Mutating an antibody Fv against an archaeal RNA-binding protein

The target is an RNA-binding protein from Archaea: MTEHELKTWPDAFKAVWEGDKRYELRKDDRGFKVGDRLDLREWDPDTEAYLGRRIVAQVVYITRAGEFPGLQEGFCIMALQHCIRFSGG

The starting Fv, with its heavy (H:) and light (L:) chains each numbered sequentially: VH: EVHLVESGGALVKPGGSLKLSCAASGFTFSTAVMSWVRQTPDKRLEWVATILSNGGVTYYPDSVKGQFTISRDNAKNTLYLQMSSLKSEDTAMYYCSIEDLFGMVYWGQGTSVTVSS VL: DVLMTQTPLSLPVSLGDQASISCKSSQSFGPDVEFIEIEWYLQKPGQSPKLLVYKGSNRASGVPDRFSGSGSGTDFTLKISRVEAEDLGTYYCFQNLFDNNAFGGGTKLEIK

The two are predicted to dock like this:
Amino acid sequence: MTEHELKTWPDAFKAVWEGDKRYELRKDDRGFKVGDRLDLREWDPDTEAYLGRRIVAQVVYITRAGEFPGLQEGFCIMALQHCIRFSGG
Amino acid sequence: EVHLVESGGALVKPGGSLKLSCAASGFTFSTAVMSWVRQTPDKRLEWVATILSNGGVTYYPDSVKGQFTISRDNAKNTLYLQMSSLKSEDTAMYYCSIEDLFGMVYWGQGTSVTVSS
Amino acid sequence: DVLMTQTPLSLPVSLGDQASISCKSSQSFGPDVEFIEIEWYLQKPGQSPKLLVYKGSNRASGVPDRFSGSGSGTDFTLKISRVEAEDLGTYYCFQNLFDNNAFGGGTKLEIK
């Protein structure tokens, strides 16, 4: 089991934090596997800084390029559950 | 309509083995996260195994790791629990359950396992 | 393994009383943990457990609004604002993190 740190833009981060979004669409560049954890870190692209919040979630299912015609080669969709929210203070 | 039916519970001697089954219908079995939970005679609930949708990822508490094996046959819509080296503390009602986005929403009725000399 | 410490073990009430059940995870997530997603279950005599609350504070379908879940860090509470006869049974909290799961020891809610 591997934990992957991912910069997550504020709008997408908020959606996961509030429970509205339970997936991540990412480049398939880290060897993501079912059972891995994602450490989603709120990161502002305008200031290029972490904002302090993070979410740890478990990957329960992956759709990879080639399994669905609309998914661009080199990308995957990861279904997430069991989120832990960390506020950083 | 979701249905889960456990079977295979029996009276066994200490050191024995038993394989439980959970027949599932009414949902897409192959994508579901499934678990076994047992209830001991003192009414405590104990999680004993979880299996992810692909069947290659399984989790156990230390108390049953190496003793119990969870598996699934997605073609038969059936979940299994292989139990070995059974001890008196394994006496319980064994439930299968399905986790969805909200938790373990669907539970079977349970199958009873008694380990006694 | 994780220990979920649930209190009280027995909670005698009169109908219409408020009830409160506590649950604490033994797992450390560090000082900056804000919230973990735990579940609450009710088991009535002769029945399988039934989900009441998920993600710490969300009521499952068909669960009355007199049930409320809350928590901070690793400490969680289930409250029932006005107990009714249909609420009687044993309540369990559950930490569900796949590889680090545990139920609390249970709280029997019963009429005094």
């Amino acid at each position: 089991m591997t934990e992957h740190e991912l910069k997550t833009w504020p709008d997408a981060f908020k959606a996961v934090w509030e429970g509205d979004k339970r997936y991540e669409l990412r480049k398939d560049d880290r060897g993501f596997k079912v059972g891995d954890r994602l450490d989603l870190r709120e990161w502002d692209p305008d200031t290029e800084a972490y904002l302090g919040r993070r979410i740890v979630a478990q990957v329960v299912y992956i759709t990879r390029a080639g399994e669905f015609p609309g998914l661009q080669e080199g990308f995957c969709i990861m279904a997430l559950q069991h989120c832990i929210r960390f506020s950083g203070g | 309509e979701v249905h889960l039916v456990e079977s295979g519970g029996a009276l066994v001697k200490p050191g024995g083995s038993l394989k439980l089954s959970c027949a599932a219908s009414g949902f897409t079995f192959s994508t579901a996260v499934m678990s076994w939970v047992r209830q001991t005679p003192d009414k405590r609930l104990e999680w004993v195994a979880t299996i992810l949708s692909n069947g290659g990822v399984t989790y156990y508490p230390d108390s049953v790791k190496g003793q119990f094996t969870i598996s699934r046959d997605n073609a038969k819509n059936t979940l299994y629990l292989q139990m070995s080296s059974l001890k008196s503390e394994d006496t319980a009602m064994y439930y299968c359950s399905i986790e969805d986005l909200f938790g373990m929403v669907y539970w079977g009725q349970g199958t009873s396992v008694t380990v006694s000399s | 393994d994780v220990l979920m410490t649930q209190t009280p073990l027995s909670l005698p009430v009169s109908l219409g009383d408020q009830a409160s059940i506590s649950c604490k995870s033994s797992q450390s997530f560090g000082p900056d943990v804000e919230f973990i997603e735990i579940e609450w279950y009710l088991q009535k005599p002769g029945q399988s457990p039934k989900l009441l609350v998920y993600k710490g504070s969300n009521r499952a379908s068909g669960v009355p609004d007199r049930f409320s879940g809350s928590g901070s860090g690793t400490d969680f509470t289930l409250k029932i604002s006005r107990v009714e006869a249909e609420d009687l049974g044993t309540y369990y909290c559950f930490q569900n993190l796949f590889d680090n799961n545990a139920f609390g020891g249970g709280t029997k809610l019963e009429i005094k």

All structures and mutation effects here are inferred from computer predictions, not measured.

The first mutant combines L:p.Phe35Tyr and L:p.Phe98Arg, and my guess from the prediction is that it weakens binding. In the starting design, L:Phe35 makes a backbone hydrogen bond with target Arg85, and L:Phe98 rests against target Gln58 and His82 (unprefixed residues are always the target's). The mutant cannot be placed reliably, so its contacts are unknown.

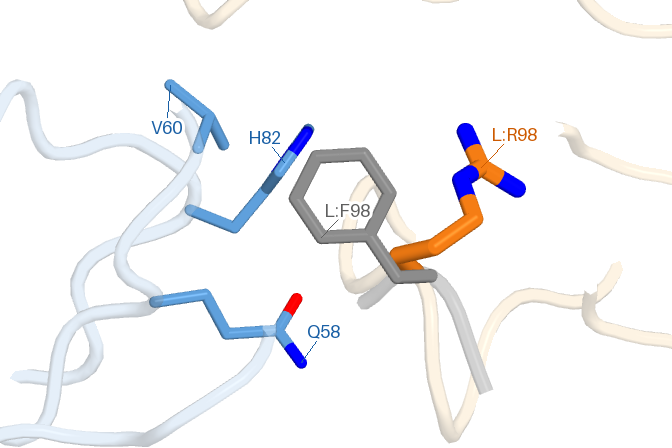
L:p.Phe98Arg overlaid on the earlier pose near Gln58, Val60 and His82, with the old side chain gray, the new one orange and target residues blue. Throughout, dashed lines are the polar contacts of just the one model drawn; the description keeps to bonds found in a majority of the models.

With H:p.Asn54Gln and L:p.Leu97Met, predicted affinity decreases. H:Asn54 only grazes Val34, while L:Leu97 makes a hydrophobic contact with Ile84. Both replacements are more flexible, but with the binding mode uncertain, neither can be blamed.

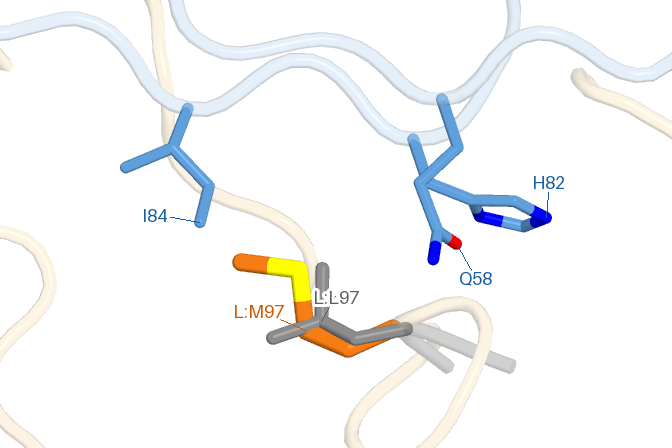
L:p.Leu97Met overlaid on the earlier pose near Gln58, His82 and Ile84.

In the L:p.Glu34Asn and L:p.Glu37Met mutant, the modelled bond with the target is weaker than in the current lead, still the starting design. L:Glu34 pairs its backbone with Arg85, and L:Glu37 hydrogen-bonds to the Cys83 backbone. No dependable pose emerges, though methionine is a poor substitute for a carboxylate as an acceptor.

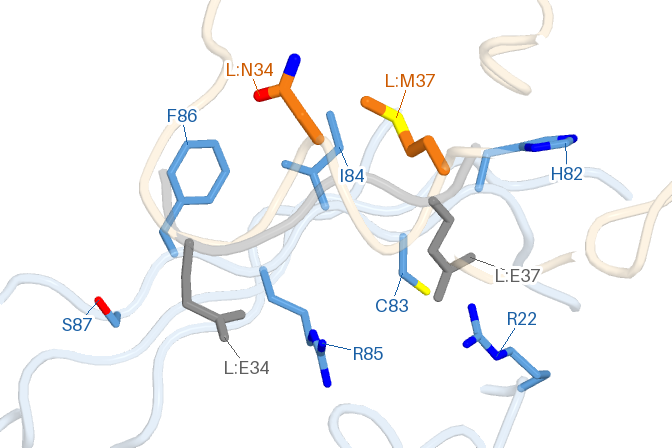
L:p.Glu37Met and L:p.Glu34Asn overlaid on the earlier pose beside Arg22 and the stretch from His82 to Ser87.

After L:p.Asp32Tyr and L:p.Phe98Trp, computed affinity falls relative to the current lead. Large rings replace both the aspartate whose backbone bonds to Ser87 and the phenylalanine against Gln58 and His82. Crowding is conceivable, but the complex is too uncertain to show it.

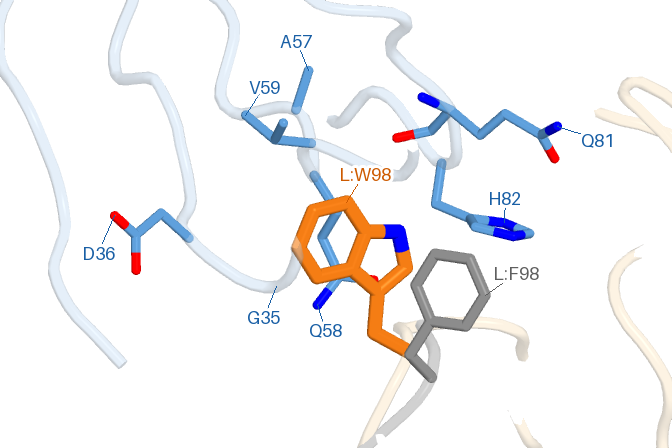
L:p.Phe98Trp overlaid on the earlier pose near Ala57, Gln58, Gln81 and His82.

The mutant carrying H:p.Leu52His and L:p.Val33Phe is a weaker predicted binder than the current lead. The original aliphatic side chains meet Val34 and Phe86, respectively. Histidine's polarity or phenylalanine's bulk might disturb these hydrophobic pairings, although again there is no trustworthy pose to check.

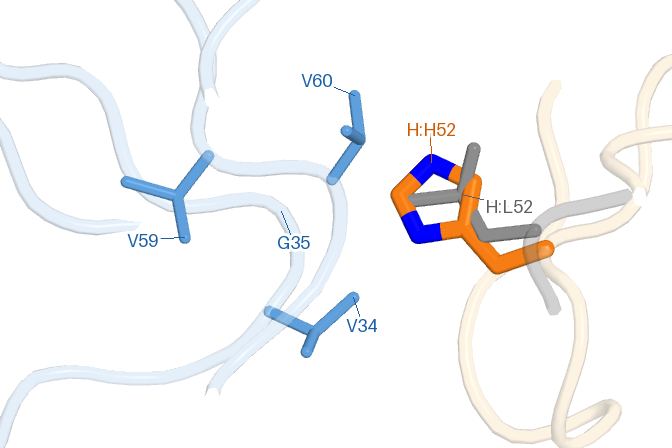
H:p.Leu52His overlaid on the earlier pose near Val34, Gly35, Val59 and Val60.

For H:p.Asn54Asp with L:p.Ile38Val, I expect stronger binding. H:Asp54 settles against Val34, which the asparagine only brushed, while L:38 has no consistent target contact in either form. L:Glu34 also gains contact with Arg85, and L:Leu97 with His82. The interface seems to seat more closely, though the contacts don't say why. This becomes the current lead.

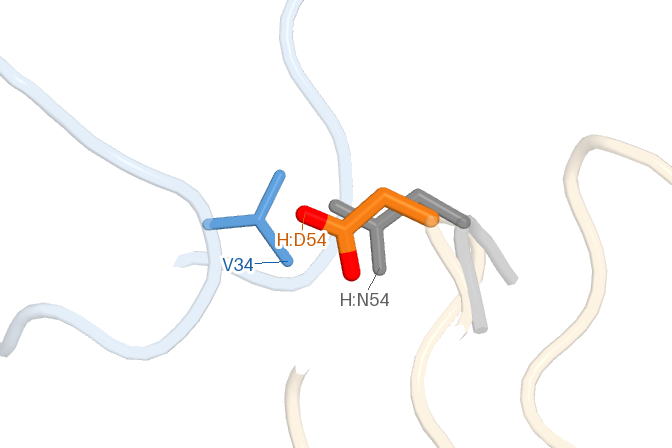
H:p.Asn54Asp beside Val34.

With H:p.Thr31Tyr and L:p.Asn96Asp, predicted affinity is roughly maintained. H:31 touches Tyr61 as either residue. L:Asp96 keeps the hydrogen bond to His82 but loses the asparagine's packing there, and L:Ile36 leaves Ile84. The added ring finds no new partner, and neither mutation is kept.

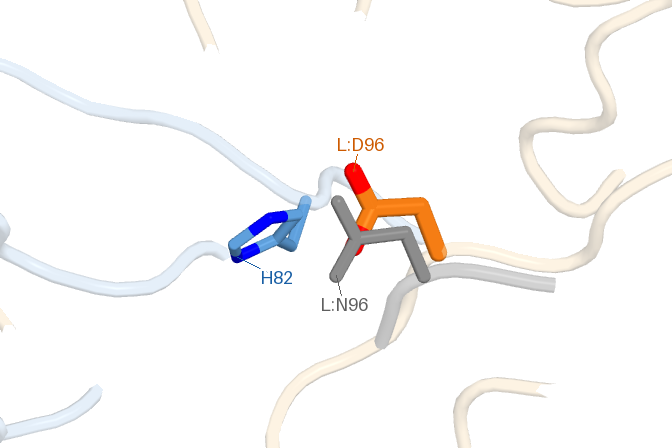
L:p.Asn96Asp beside His82.

In the H:p.Val33Thr and L:p.Phe98Arg mutant, the modelled bond is much weaker than in the current lead, and the pose becomes unreliable. In the lead, H:Val33 lies against Val60, and L:Phe98 nestles among Arg37, Val56, Ala57, Gln58, His82 and Ile84. Both mutations make a nonpolar contact polar, and the arginine would plausibly be repelled by Arg37.

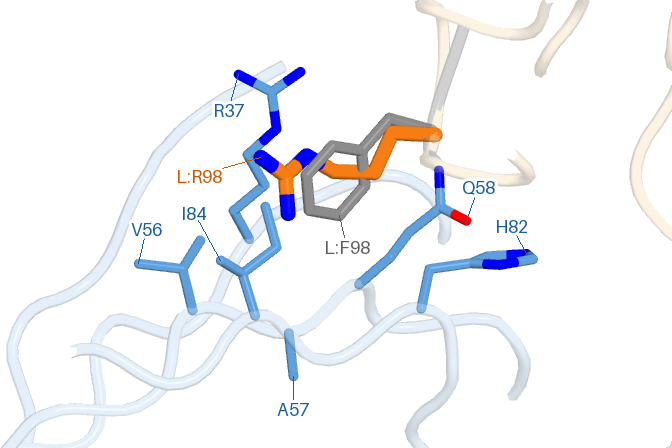
L:p.Phe98Arg at the site formed by Arg37, Val56, Ala57, Gln58, His82 and Ile84.

Following H:p.Ser53Thr and L:p.Asn96Tyr, computed affinity increases. H:Thr53 keeps serine's hydrogen bond to the Val60 backbone and, with its extra methyl, also reaches Tyr61. L:Tyr96 stays against His82 but hydrogen-bonds to Gln81 instead. L:Phe98 gains a backbone bond to His82, while H:Glu99 loses its bond there and H:Val57 leaves Gly35. Both mutations carry forward.

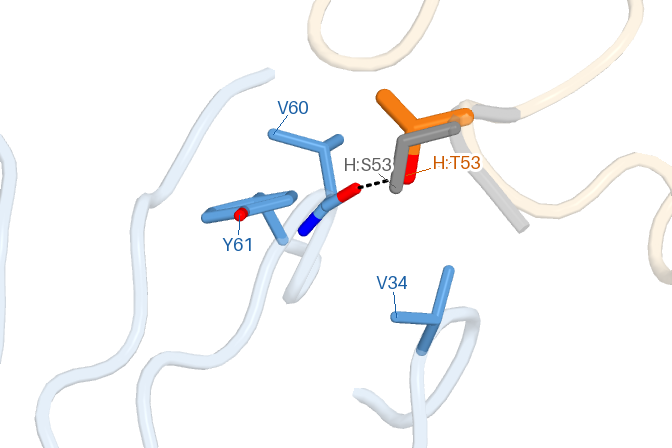
H:p.Ser53Thr near Val34, Val60 and Tyr61.

The H:p.Thr53Tyr and H:p.Tyr59Leu mutant is a far weaker predicted binder than the current lead. H:Tyr53 still touches Tyr61 but gives up the bond to the Val60 backbone, probably because its hydroxyl sits too far out. H:Leu59 hardly reaches Gln58, with which tyrosine both packed and hydrogen-bonded. Neighboring contacts with Val60 and Val34 also go, and the few gains elsewhere evidently don't compensate.

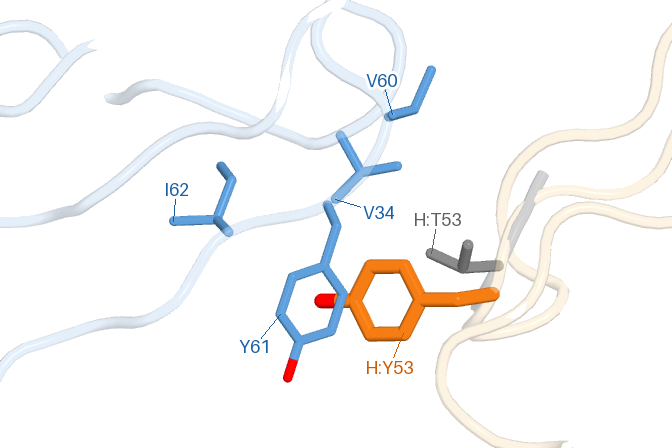
H:p.Thr53Tyr near Val34, Val60, Tyr61 and Ile62.

My guess is that L:p.Lys55His with L:p.Phe98Ser weakens binding. L:His55 swaps a bond to the Gly19 backbone for packing and a hydrogen bond with Arg22, removing a clash of positive charges. L:Ser98 hydrogen-bonds to Arg37 and still touches His82, but vacates most of the phenylalanine's site. That lost surface probably outweighs the new polar contacts.

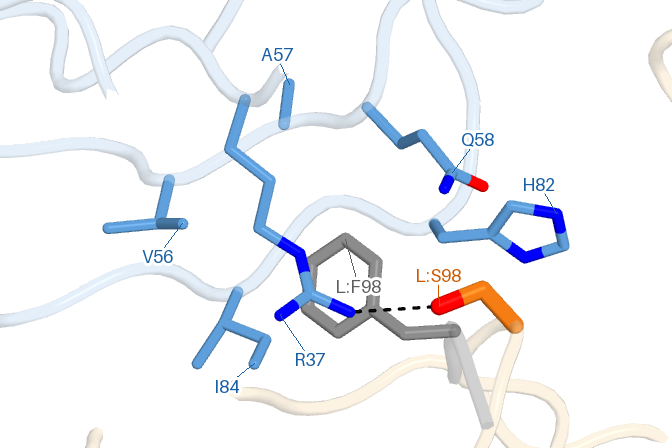
L:p.Phe98Ser among Arg37, Val56, Ala57, Gln58, His82 and Ile84.

With H:p.Asp100Asn and L:p.Phe35Met, predicted affinity increases. H:100 loses its charge and remains at the fringe of Gln81. L:Met35 keeps the backbone bond to Arg85 without the ring's packing. These contacts don't explain the gain, but the pair joins the current lead.

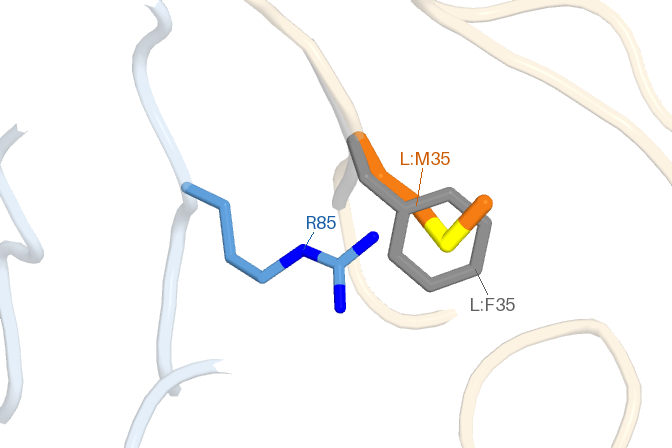
L:p.Phe35Met beside Arg85.

In the L:p.Met35Ile and L:p.Tyr96Asn mutant, the modelled bond is far weaker than in the current lead. L:Ile35 retains the backbone bond and adds packing with Trp17 and Arg85, yet neighboring L:Glu34 loses its salt bridge to Arg85. Restoring asparagine at L:96 drops the Gln81 bond and most contact with His82. Either loss could matter more than the added packing.

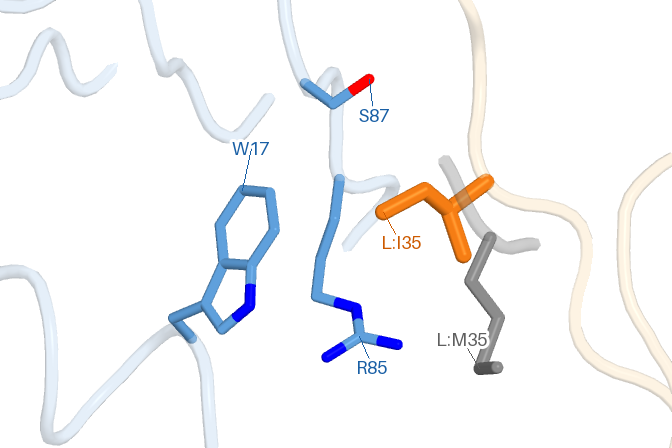
L:p.Met35Ile near Trp17, Arg85 and Ser87.

After H:p.Val33Leu and L:p.Asp32Ser, computed affinity decreases. H:Leu33 extends from Val60 to Gln81, and L:Ser32 preserves the backbone bond to Ser87. However, L:Glu34 trades its Arg85 salt bridge for a hydrogen bond to Ser87. I suspect that exchange is costly, despite other small gains in contact.

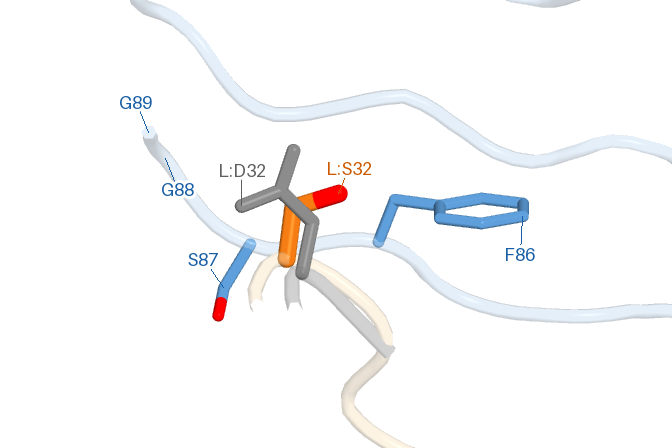
L:p.Asp32Ser near Phe86, Ser87, Gly88 and Gly89.

The H:p.Tyr59Asp and L:p.Val33Glu mutant is a much weaker predicted binder than the current lead, with no credible placement on the target. Carboxylates replace the tyrosine bonded to Gln58 and the valine against Phe86. Burying charge at either spot would likely be expensive, since neither partner offers a countercharge.

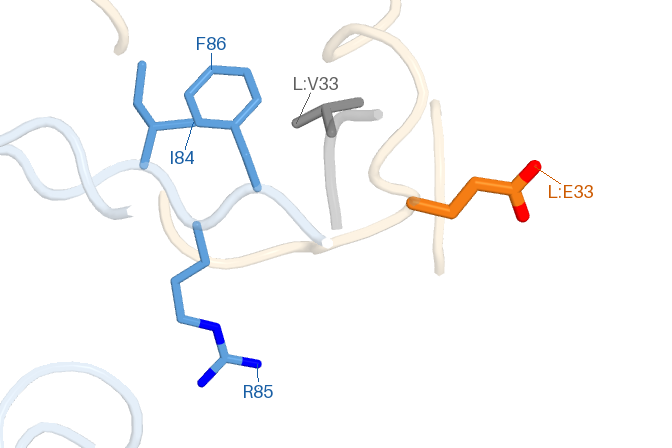
L:p.Val33Glu overlaid on the earlier pose near Ile84, Arg85 and Phe86.

For H:p.Glu99Asp with L:p.Tyr96Ile, I expect stronger binding. H:Glu99 only skims Gln81 and His82, whereas the shorter aspartate hydrogen-bonds to both and adds a backbone bond to Gln81. L:Ile96 gives up tyrosine's Gln81 bond but stays against His82, and H:Phe102 now meets Arg22. The mutations may be complementary, with aspartate taking over the polar role. Both are kept.

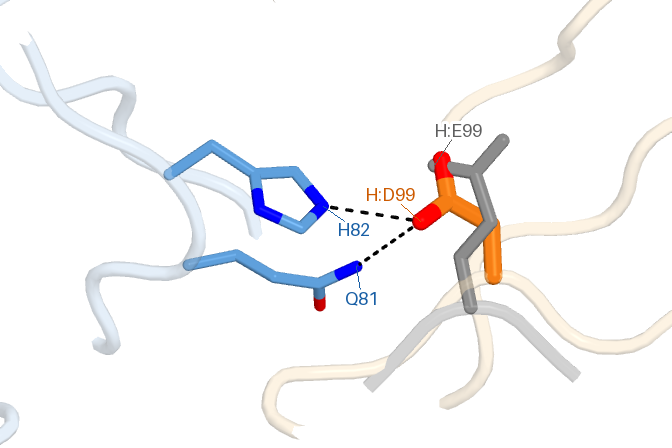
H:p.Glu99Asp beside Gln81 and His82.

With H:p.Tyr59Phe and L:p.Leu97Glu, predicted affinity drops sharply. Without the hydroxyl, H:Phe59 loses the hydrogen bond and nearly all contact with Gln58. L:Glu97 still touches Ile84, but puts charge against a hydrophobic side chain. L:Phe29 also leaves Ile84 and L:Glu34 releases Arg85, so the disruption appears to spread.

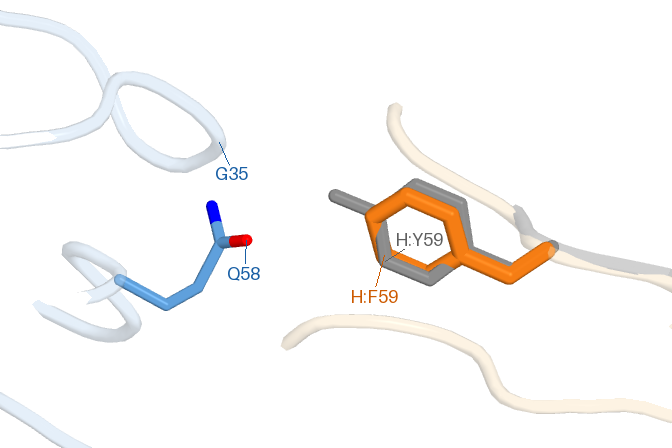
H:p.Tyr59Phe near Gly35 and Gln58.

The best design is therefore the lead obtained with H:p.Glu99Asp and L:p.Tyr96Ile. It also carries H:p.Ser53Thr, H:p.Asn54Asp, H:p.Asp100Asn, L:p.Phe35Met and L:p.Ile38Val, has a confidently modelled interface, and is predicted to bind far better than the start.

Its sequence is: VH: EVHLVESGGALVKPGGSLKLSCAASGFTFSTAVMSWVRQTPDKRLEWVATILTDGGVTYYPDSVKGQFTISRDNAKNTLYLQMSSLKSEDTAMYYCSIDNLFGMVYWGQGTSVTVSS VL: DVLMTQTPLSLPVSLGDQASISCKSSQSFGPDVEMIEVEWYLQKPGQSPKLLVYKGSNRASGVPDRFSGSGSGTDFTLKISRVEAEDLGTYYCFQILFDNNAFGGGTKLEIK

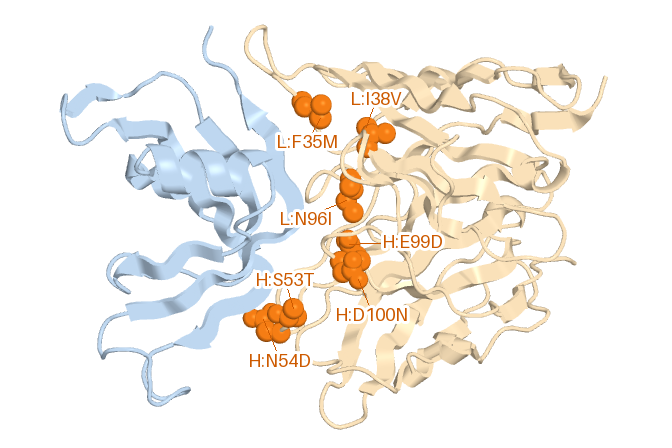
The final complex, with the target pale blue, the binder pale orange and the side chains that differ from the start as orange spheres.

Since mutations always come in pairs, individual preferences remain inferences. Along the target's Gln81 to Ser87 stretch, the predictions favor backbone pairing from L:32, L:34 and L:35, with glutamate at L:34 bridging to Arg85 and at L:37 bonding to His82 and Cys83. Gln81 and His82 suit a short hydrogen-bonding aspartate at H:99 beside a hydrophobic L:Ile96. Ile84 and Phe86 suit the nonpolar L:Phe29, L:Leu97 and L:Val33, while phenylalanine at L:98 fills the site between Arg37, Gln58 and Ile84.

On the heavy-chain side, they favor tyrosine at H:59 for Gln58, a small hydroxyl-bearing residue at H:53 for the Val60 backbone, valine at H:33 against Val60, and H:Leu52 and H:Asp54 against Val34. They disfavor charge at the hydrophobic contacts, replacing L:Phe98 or H:Tyr59, and gaining contacts at the expense of the Arg85 salt bridge.